# Substitutions in a minibinder against Suttonella RecO

The target is the DNA repair protein RecO from Suttonella.

Target sequence: MLHFDREPAFVLKRTPYKENQYLIDLLSLNHGKIRGIARIGKQKTHRETENFAPFRELAISGQQKSELAQLWQSDILQSYNISGKNWLSASYVNELLLLYAAPETDAQLYRLYQTCLQYPNHAHLRQLEWYLIRELGLIPEREQHAAYYQIHAQEGWLLLQAAKQGFAHELVSALEAEHLLLEHPQLTAYLQSLLRHHGNTPRSKQTAHALLQLLRS

Starting minibinder: LSEEFKKELEEKKGSNIDEILDVKDDFVKKVYEYKRENGGNLKVEEILDKEVIEIIQSFVRLFYE

This is the structural model for those sequences.
Amino acid sequence: MLHFDREPAFVLKRTPYKENQYLIDLLSLNHGKIRGIARIGKQKTHRETENFAPFRELAISGQQKSELAQLWQSDILQSYNISGKNWLSASYVNELLLLYAAPETDAQLYRLYQTCLQYPNHAHLRQLEWYLIRELGLIPEREQHAAYYQIHAQEGWLLLQAAKQGFAHELVSALEAEHLLLEHPQLTAYLQSLLRHHGNTPRSKQTAHALLQLLRS
Amino acid sequence: LSEEFKKELEEKKGSNIDEILDVKDDFVKKVYEYKRENGGNLKVEEILDKEVIEIIQSFVRLFYE
Repeated sequence: MLHFDREPAFVLKRTPYKENQYLIDLLSLNHGKIRGIARIGKQKTHRETENFAPFRELAISGQQKSELAQLWQSDILQSYNISGKNWLSASYVNELLLLYAAPETDAQLYRLYQTCLQYPNHAHLRQLEWYLIRELGLIPEREQHAAYYQIHAQEGWLLLQAAKQGFAHELVSALEAEHLLLEHPQLTAYLQSLLRHHGNTPRSKQTAHALLQLLRS
Repeated sequence: LSEEFKKELEEKKGSNIDEILDVKDDFVKKVYEYKRENGGNLKVEEILDKEVIEIIQSFVRLFYE
């Protein structure tokens, strides 16, 4: 049984649950991802229910007896002003955490999430993606050096195999040395290809593809 | 279209990710329908205002830059 009092956390997703409850997906500073229930009460929870919304840092209180916590209280610590072009990026950040963040994350992910919400640029988003790849154990192994590589999966194991076309040696080598080669044209595709082996393609990427086609039409 | 898109995005402030993405997907459909009904060869710049184009370009660049 885990008890927490005024734990800093962000809401990743809020879903209506039963007649008078919300199912809340949280990223907490000290306890990783928490899934919990918040009740809607006419006298107590009108303001507290409104507090459980994405893109807010909250101080949450509750307890977790099993896989689902009971959330008793929340106060707003900080709200992020997400507008215009940042709405689309912020939704991608939350999607990445919902799909790829392990239940037992640490404070480093929490702070990286804050940075991505405040400054959702190429560098920070690639850093977040790389962090998630490392935590999932999705860094592929390279058995030989080649000019180009393709990613192959073997039951939870990723390998870089020499190929006539594919991801360039310089990109692979830089990432093995923990250097995000931010100006490399294949960086985003490489990171997203690694993440795809854990789960489905993010819906945000599908929407971005449709928007790209629209721009070219 | 542009003002409707901006309004719908602002109305979804604080919503879950699926609702935000639904607005985007519906927007894409509406723009294609407008193009089909109005000549087919209209460029996006002729249909959408600059602010909306910058919003979608900024998002697309995160995936295809």

Every structure and effect described here comes from a predictive model, and no binding has been measured.

## 1. I56K

I56K, in binder helix 3, is predicted to be strongly deleterious. The isoleucine lies against target L211 and L215, whereas the lysine design cannot be placed on the target with confidence. Burying a charge between leucines is a likely cause. The starting sequence remains the working design.

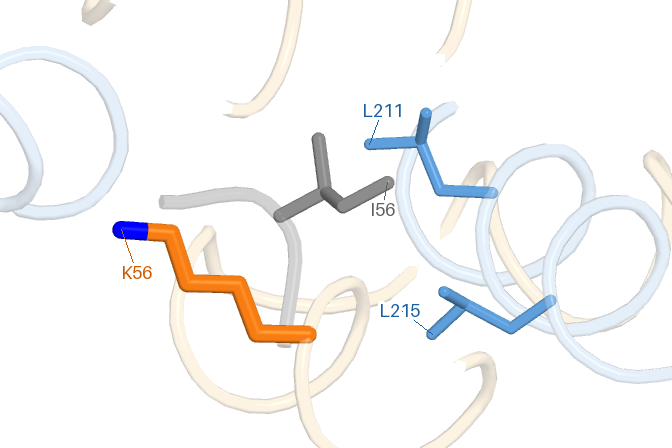
I56K overlaid on the earlier pose near target L211 and L215, with the old side chain gray, the new one orange and target residues blue. Throughout, dashed lines are the polar contacts of just the one model drawn; some don't hold up in repeat predictions, and the text doesn't count them.

## 2. I55V

The prediction for I55V, also in helix 3, is neutral. Isoleucine only grazes target K85 and L88, and valine rests against G84 and L88. This peripheral site appears to accept either branched hydrophobic residue. The working design keeps I55.

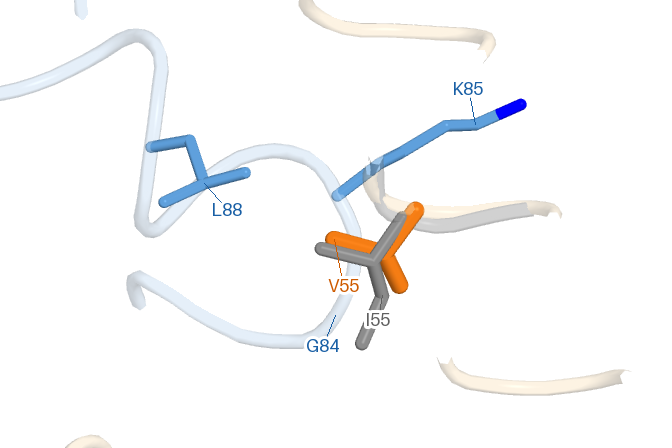
I55V beside target G84, K85 and L88.

## 3. D22N

D22N, in helix 2, is predicted to be neutral. The aspartate's salt bridge to target R203 becomes a hydrogen bond from asparagine. A polar partner may be enough here, perhaps because binder D18 and D25 already offer that arginine negative charge. D22 stays.

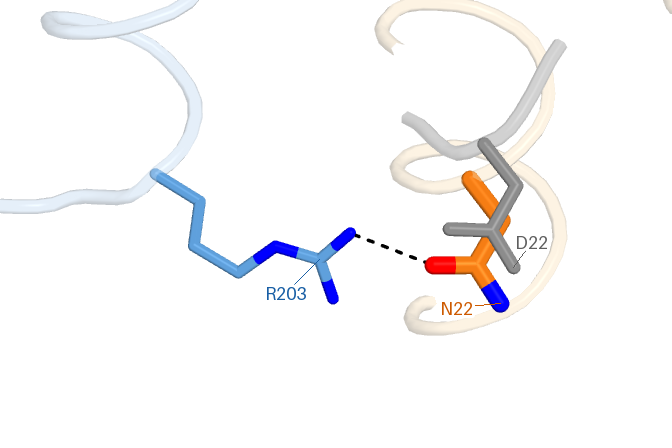
D22N with target R203.

## 4. K13M

No real change is predicted for K13M, in the loop before helix 2. The binder's lysine leans on target W87, and methionine extends that contact to F55 and I82. However, binder I20 loses its own contact with W87, which may offset the gain. The substitution is not kept.

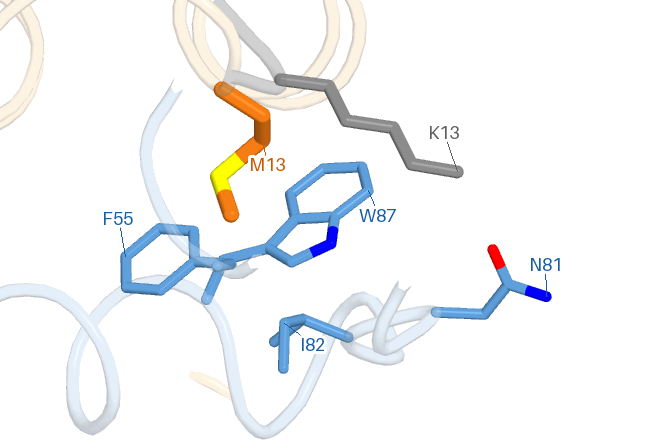
Binder K13M among target F55, N81, I82 and W87.

## 5. K35R

K35R, in helix 2, is predicted to be beneficial. Both residues hydrogen bond to S217, the last residue of the target sequence, so the local contacts do not explain the gain. Arginine's broader guanidinium group may make that bond more easily, though distant contacts also shift, with binder I20 reaching target F55. The working design now carries R35.

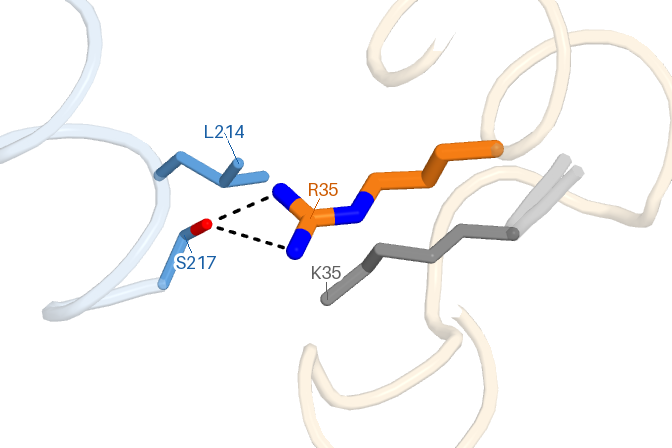
K35R near target L214 and S217.

## 6. D18E

A strongly deleterious effect is predicted for D18E, in helix 2. In the working design the aspartate forms a salt bridge with target K13; with glutamate, the model finds no reliable binding arrangement. Since the charge is unchanged, side-chain length or local backbone preference may matter. D18 is retained.

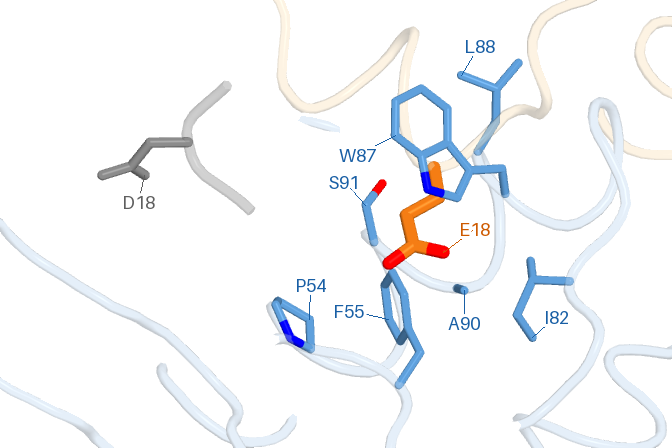
D18E overlaid on the earlier pose, with target P54, F55, I82, W87, L88, A90 and S91.

## 7. V60P

V60P, in helix 3, is predicted to be strongly deleterious. Valine sits against target A208, L211 and L212, and proline loses L211. Proline also lacks the amide hydrogen needed for helical hydrogen bonding, so it probably distorts this part of the binder. New contacts between binder D18 and target R203 do not compensate, and V60 stays.

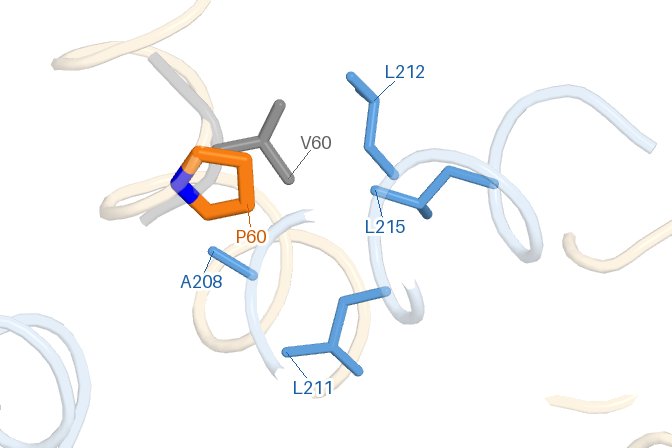
V60P facing target A208, L211, L212 and L215.

## 8. D18A

The model predicts D18A to be deleterious. The salt bridge to target K13 disappears, and alanine makes only a glancing contact with R203. Taken with D18E, this suggests that the site needs both the charge and the short reach of aspartate. The working design is unchanged.

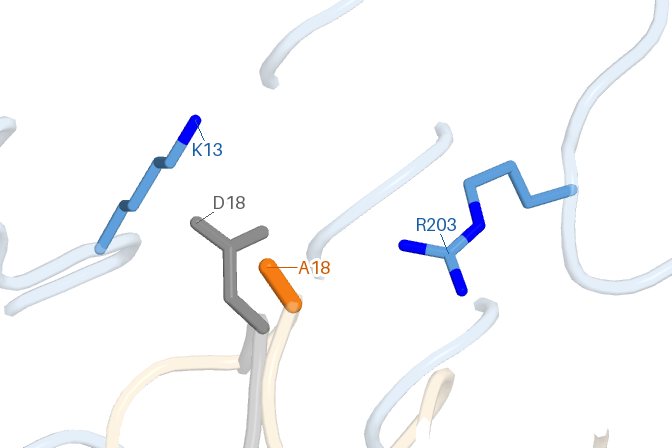
D18A with target K13 and R203.

## 9. V31M

V31M, in helix 2, is predicted to be deleterious. Valine and methionine both touch target L214, so the contacts offer no clear reason. A long, flexible side chain may fit less well than a compact one on a patch shared with binder Y32 and V44. Valine is kept.

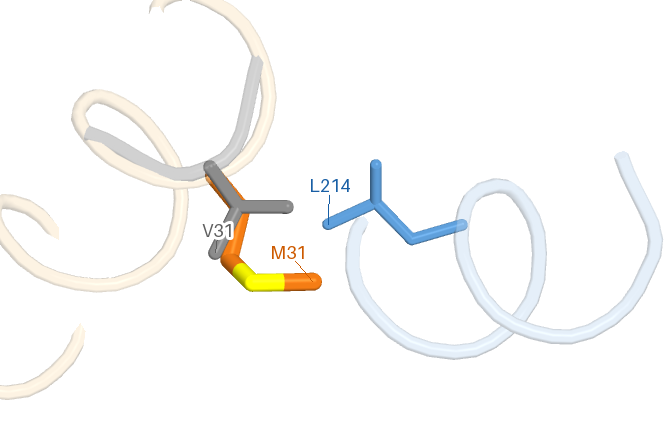
V31M against target L214.

## 10. D22G

For D22G, the predicted effect is deleterious. Glycine gives up the salt bridge and scarcely reaches target R203. Asparagine, which is tolerated, keeps a hydrogen bond there, so the cost may come from losing the polar contact, from glycine loosening helix 2, or from both. D22 remains.

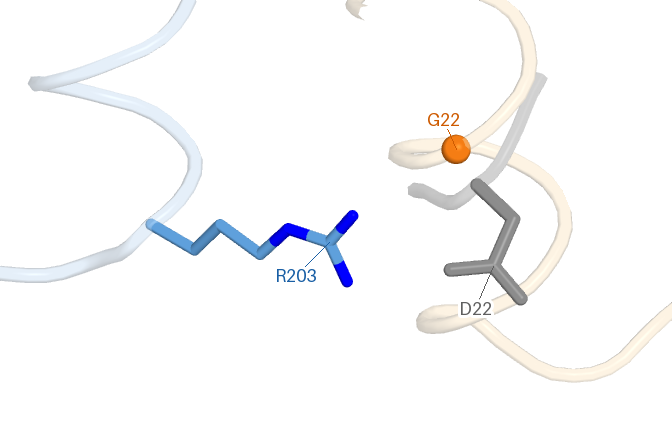
D22G near target R203.

## 11. S15W

S15W, in the loop before helix 2, is predicted to be strongly deleterious. The serine merely brushes target P54, yet the tryptophan design has no dependable placement on the target. The bulky ring may disrupt the loop that positions binder N16, I17 and D18. The working design keeps serine.

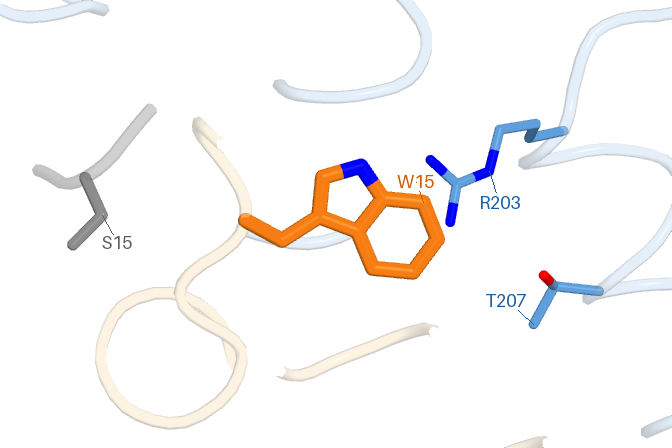
S15W overlaid on the earlier pose, with target R203 and T207.

## 12. I17Q

A neutral outcome is predicted for I17Q, early in helix 2. Isoleucine contacts target K13, S91, N94, E95 and L98, while glutamine keeps S91, N94 and E95. These surroundings are largely polar, which may be why an amide serves as well as a hydrocarbon. The substitution is not carried forward.

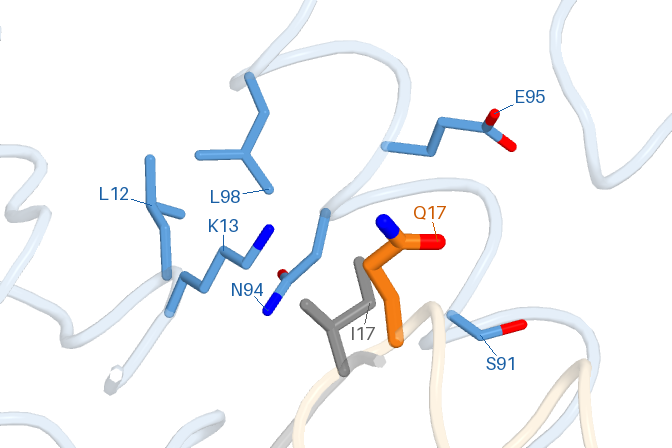
I17Q among target L12, K13, S91, N94, E95 and L98.

## 13. S58R

S58R, in helix 3, is predicted to be strongly deleterious. Serine has no consistent target contact in the working design, and the arginine design yields no trustworthy complex. The position lies near target K85, so crowding or repulsion between positive charges is plausible, but unconfirmed. S58 stays.

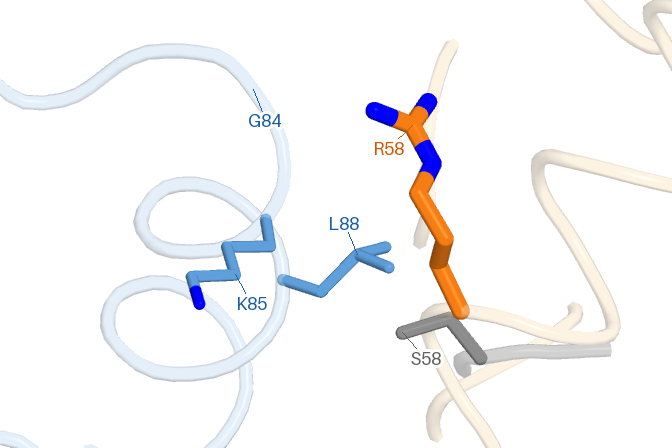
S58R near target G84, K85 and L88.

## 14. K24F

K24F, in the middle of helix 2, is predicted to be strongly beneficial. Lysine lies along target L88 and hydrogen bonds to S91 and S204. Phenylalanine gives up those bonds and settles against L88, T207 and L211. The likely explanation is that an aromatic ring fills this largely nonpolar space without the cost of burying a charge. F24 joins R35 in the working design.

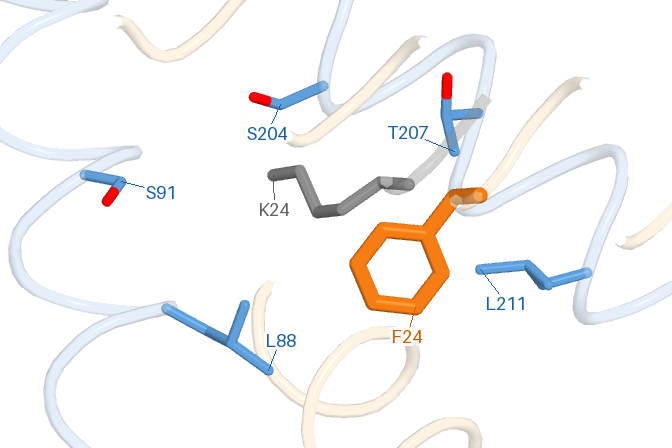
K24F among target L88, S91, S204, T207 and L211.

## 15. F59S

F59S, in helix 3, is predicted to be neutral. Phenylalanine spans target L88, S204, T207, A208 and L211, whereas serine keeps only L88. The lost contacts would suggest a penalty, but binder F24 also covers L88, T207 and L211 and may cushion the loss. The working design retains F59.

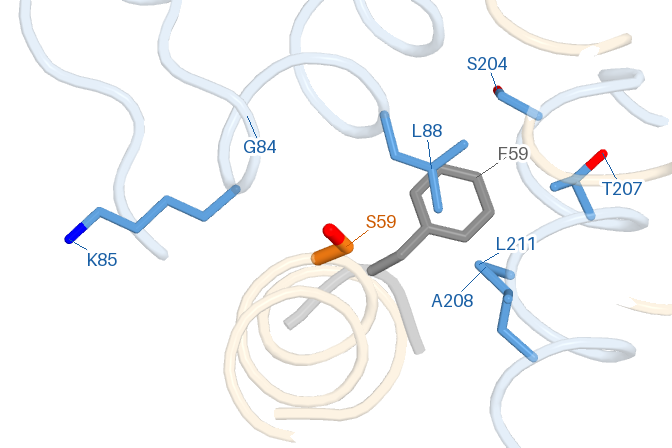
F59S with target G84, K85, L88, S204, T207, A208 and L211.

## 16. L62V

The prediction for L62V, late in helix 3, is deleterious. The backbone hydrogen bond to target R126 survives, while the side chain trades S89 for Y92 and L125. That exchange does not obviously explain the result; valine's shorter, β-branched shape may suit the site or the helix less well. L62 is kept.

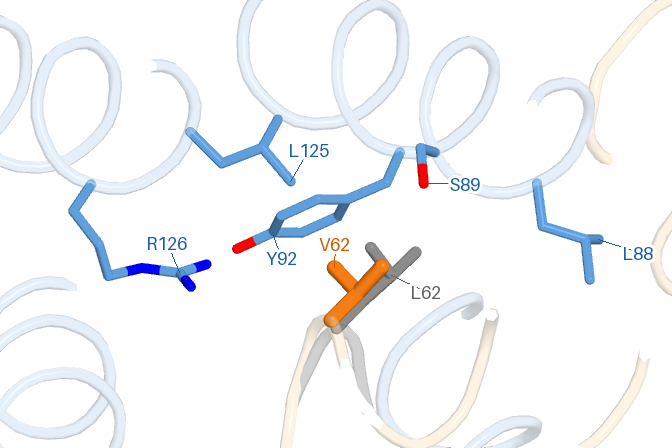
L62V among target L88, S89, Y92, L125 and R126.

## 17. E54D

E54D, in helix 3, is predicted to be neutral. Glutamate has no lasting contact with the target, and aspartate only skims K85, which binder I55 now touches too. The position seems too exposed for the length of the acid to matter. E54 stays.

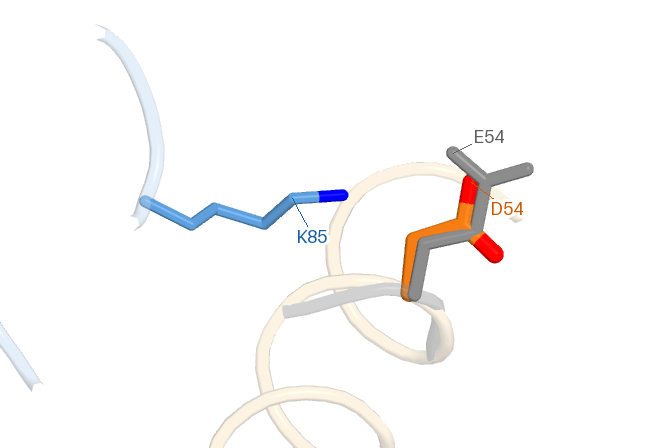
E54D near target K85.

## 18. L21N

The model predicts a neutral effect for L21N, in helix 2. Leucine lies against target R203, S204 and T207. Asparagine still touches R203 and T207 and hydrogen bonds to S204 and T207, so polar bonding may make up for the lost hydrophobic surface. The working design keeps L21.

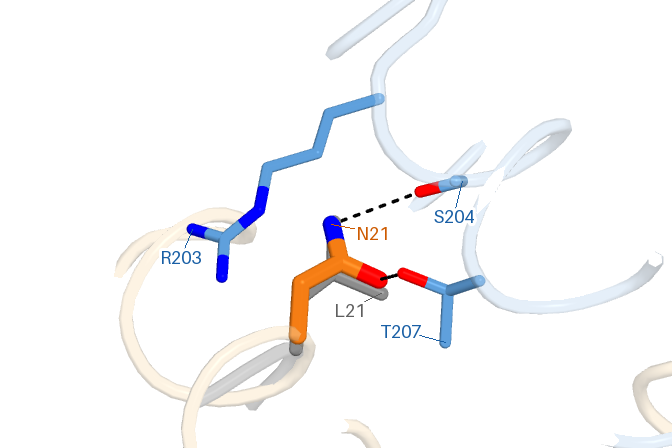
L21N with target R203, S204 and T207.

## The final design

The best design overall carries K24F and K35R. It is predicted to be a large improvement on the start, and its interface is modelled with confidence.

Final minibinder: LSEEFKKELEEKKGSNIDEILDVFDDFVKKVYEYRRENGGNLKVEEILDKEVIEIIQSFVRLFYE

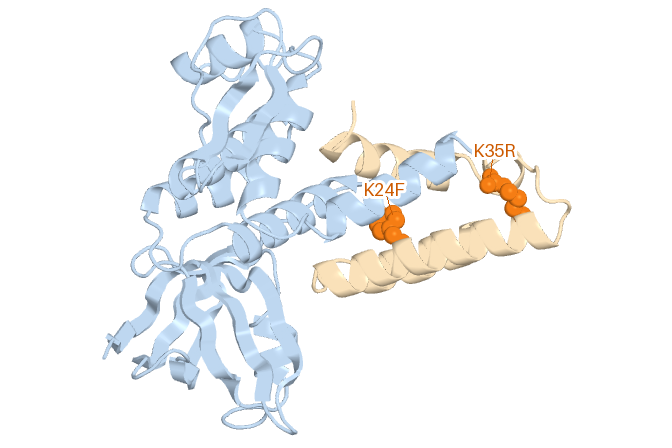
The final complex, with the target pale blue, the binder pale orange and the substituted side chains F24 and R35 as orange spheres.

## What the predictions favor against RecO

The predictions favor nonpolar side chains from binder helices 2 and 3 covering target L88 and the helical face from T207 to L215. The clearest gain comes from an aromatic ring at binder position 24. Isoleucine at 56, compact valines at 31 and 60, and leucine at 62 each fare better than the alternative tried. Binder F63 and Y64 extend this surface toward target Y92, A208 and L212 in the model, but are untested.

Around this core, the favored polar residues are aspartate at binder 18, facing target K13 and R203; aspartate or asparagine at 22, facing R203; and arginine at 35, reaching S217. Binder positions 13, 17, 21, 54 and 55 each tolerate the substitution tried, as does 59 with F24 present.

The predictions argue against a positive charge at binder 56, proline at 60, glycine at 22, and lengthening or removing the acid at 18. They also disfavor tryptophan at 15 and arginine at 58, where serines with little target contact still seem to leave no freedom for these large replacements.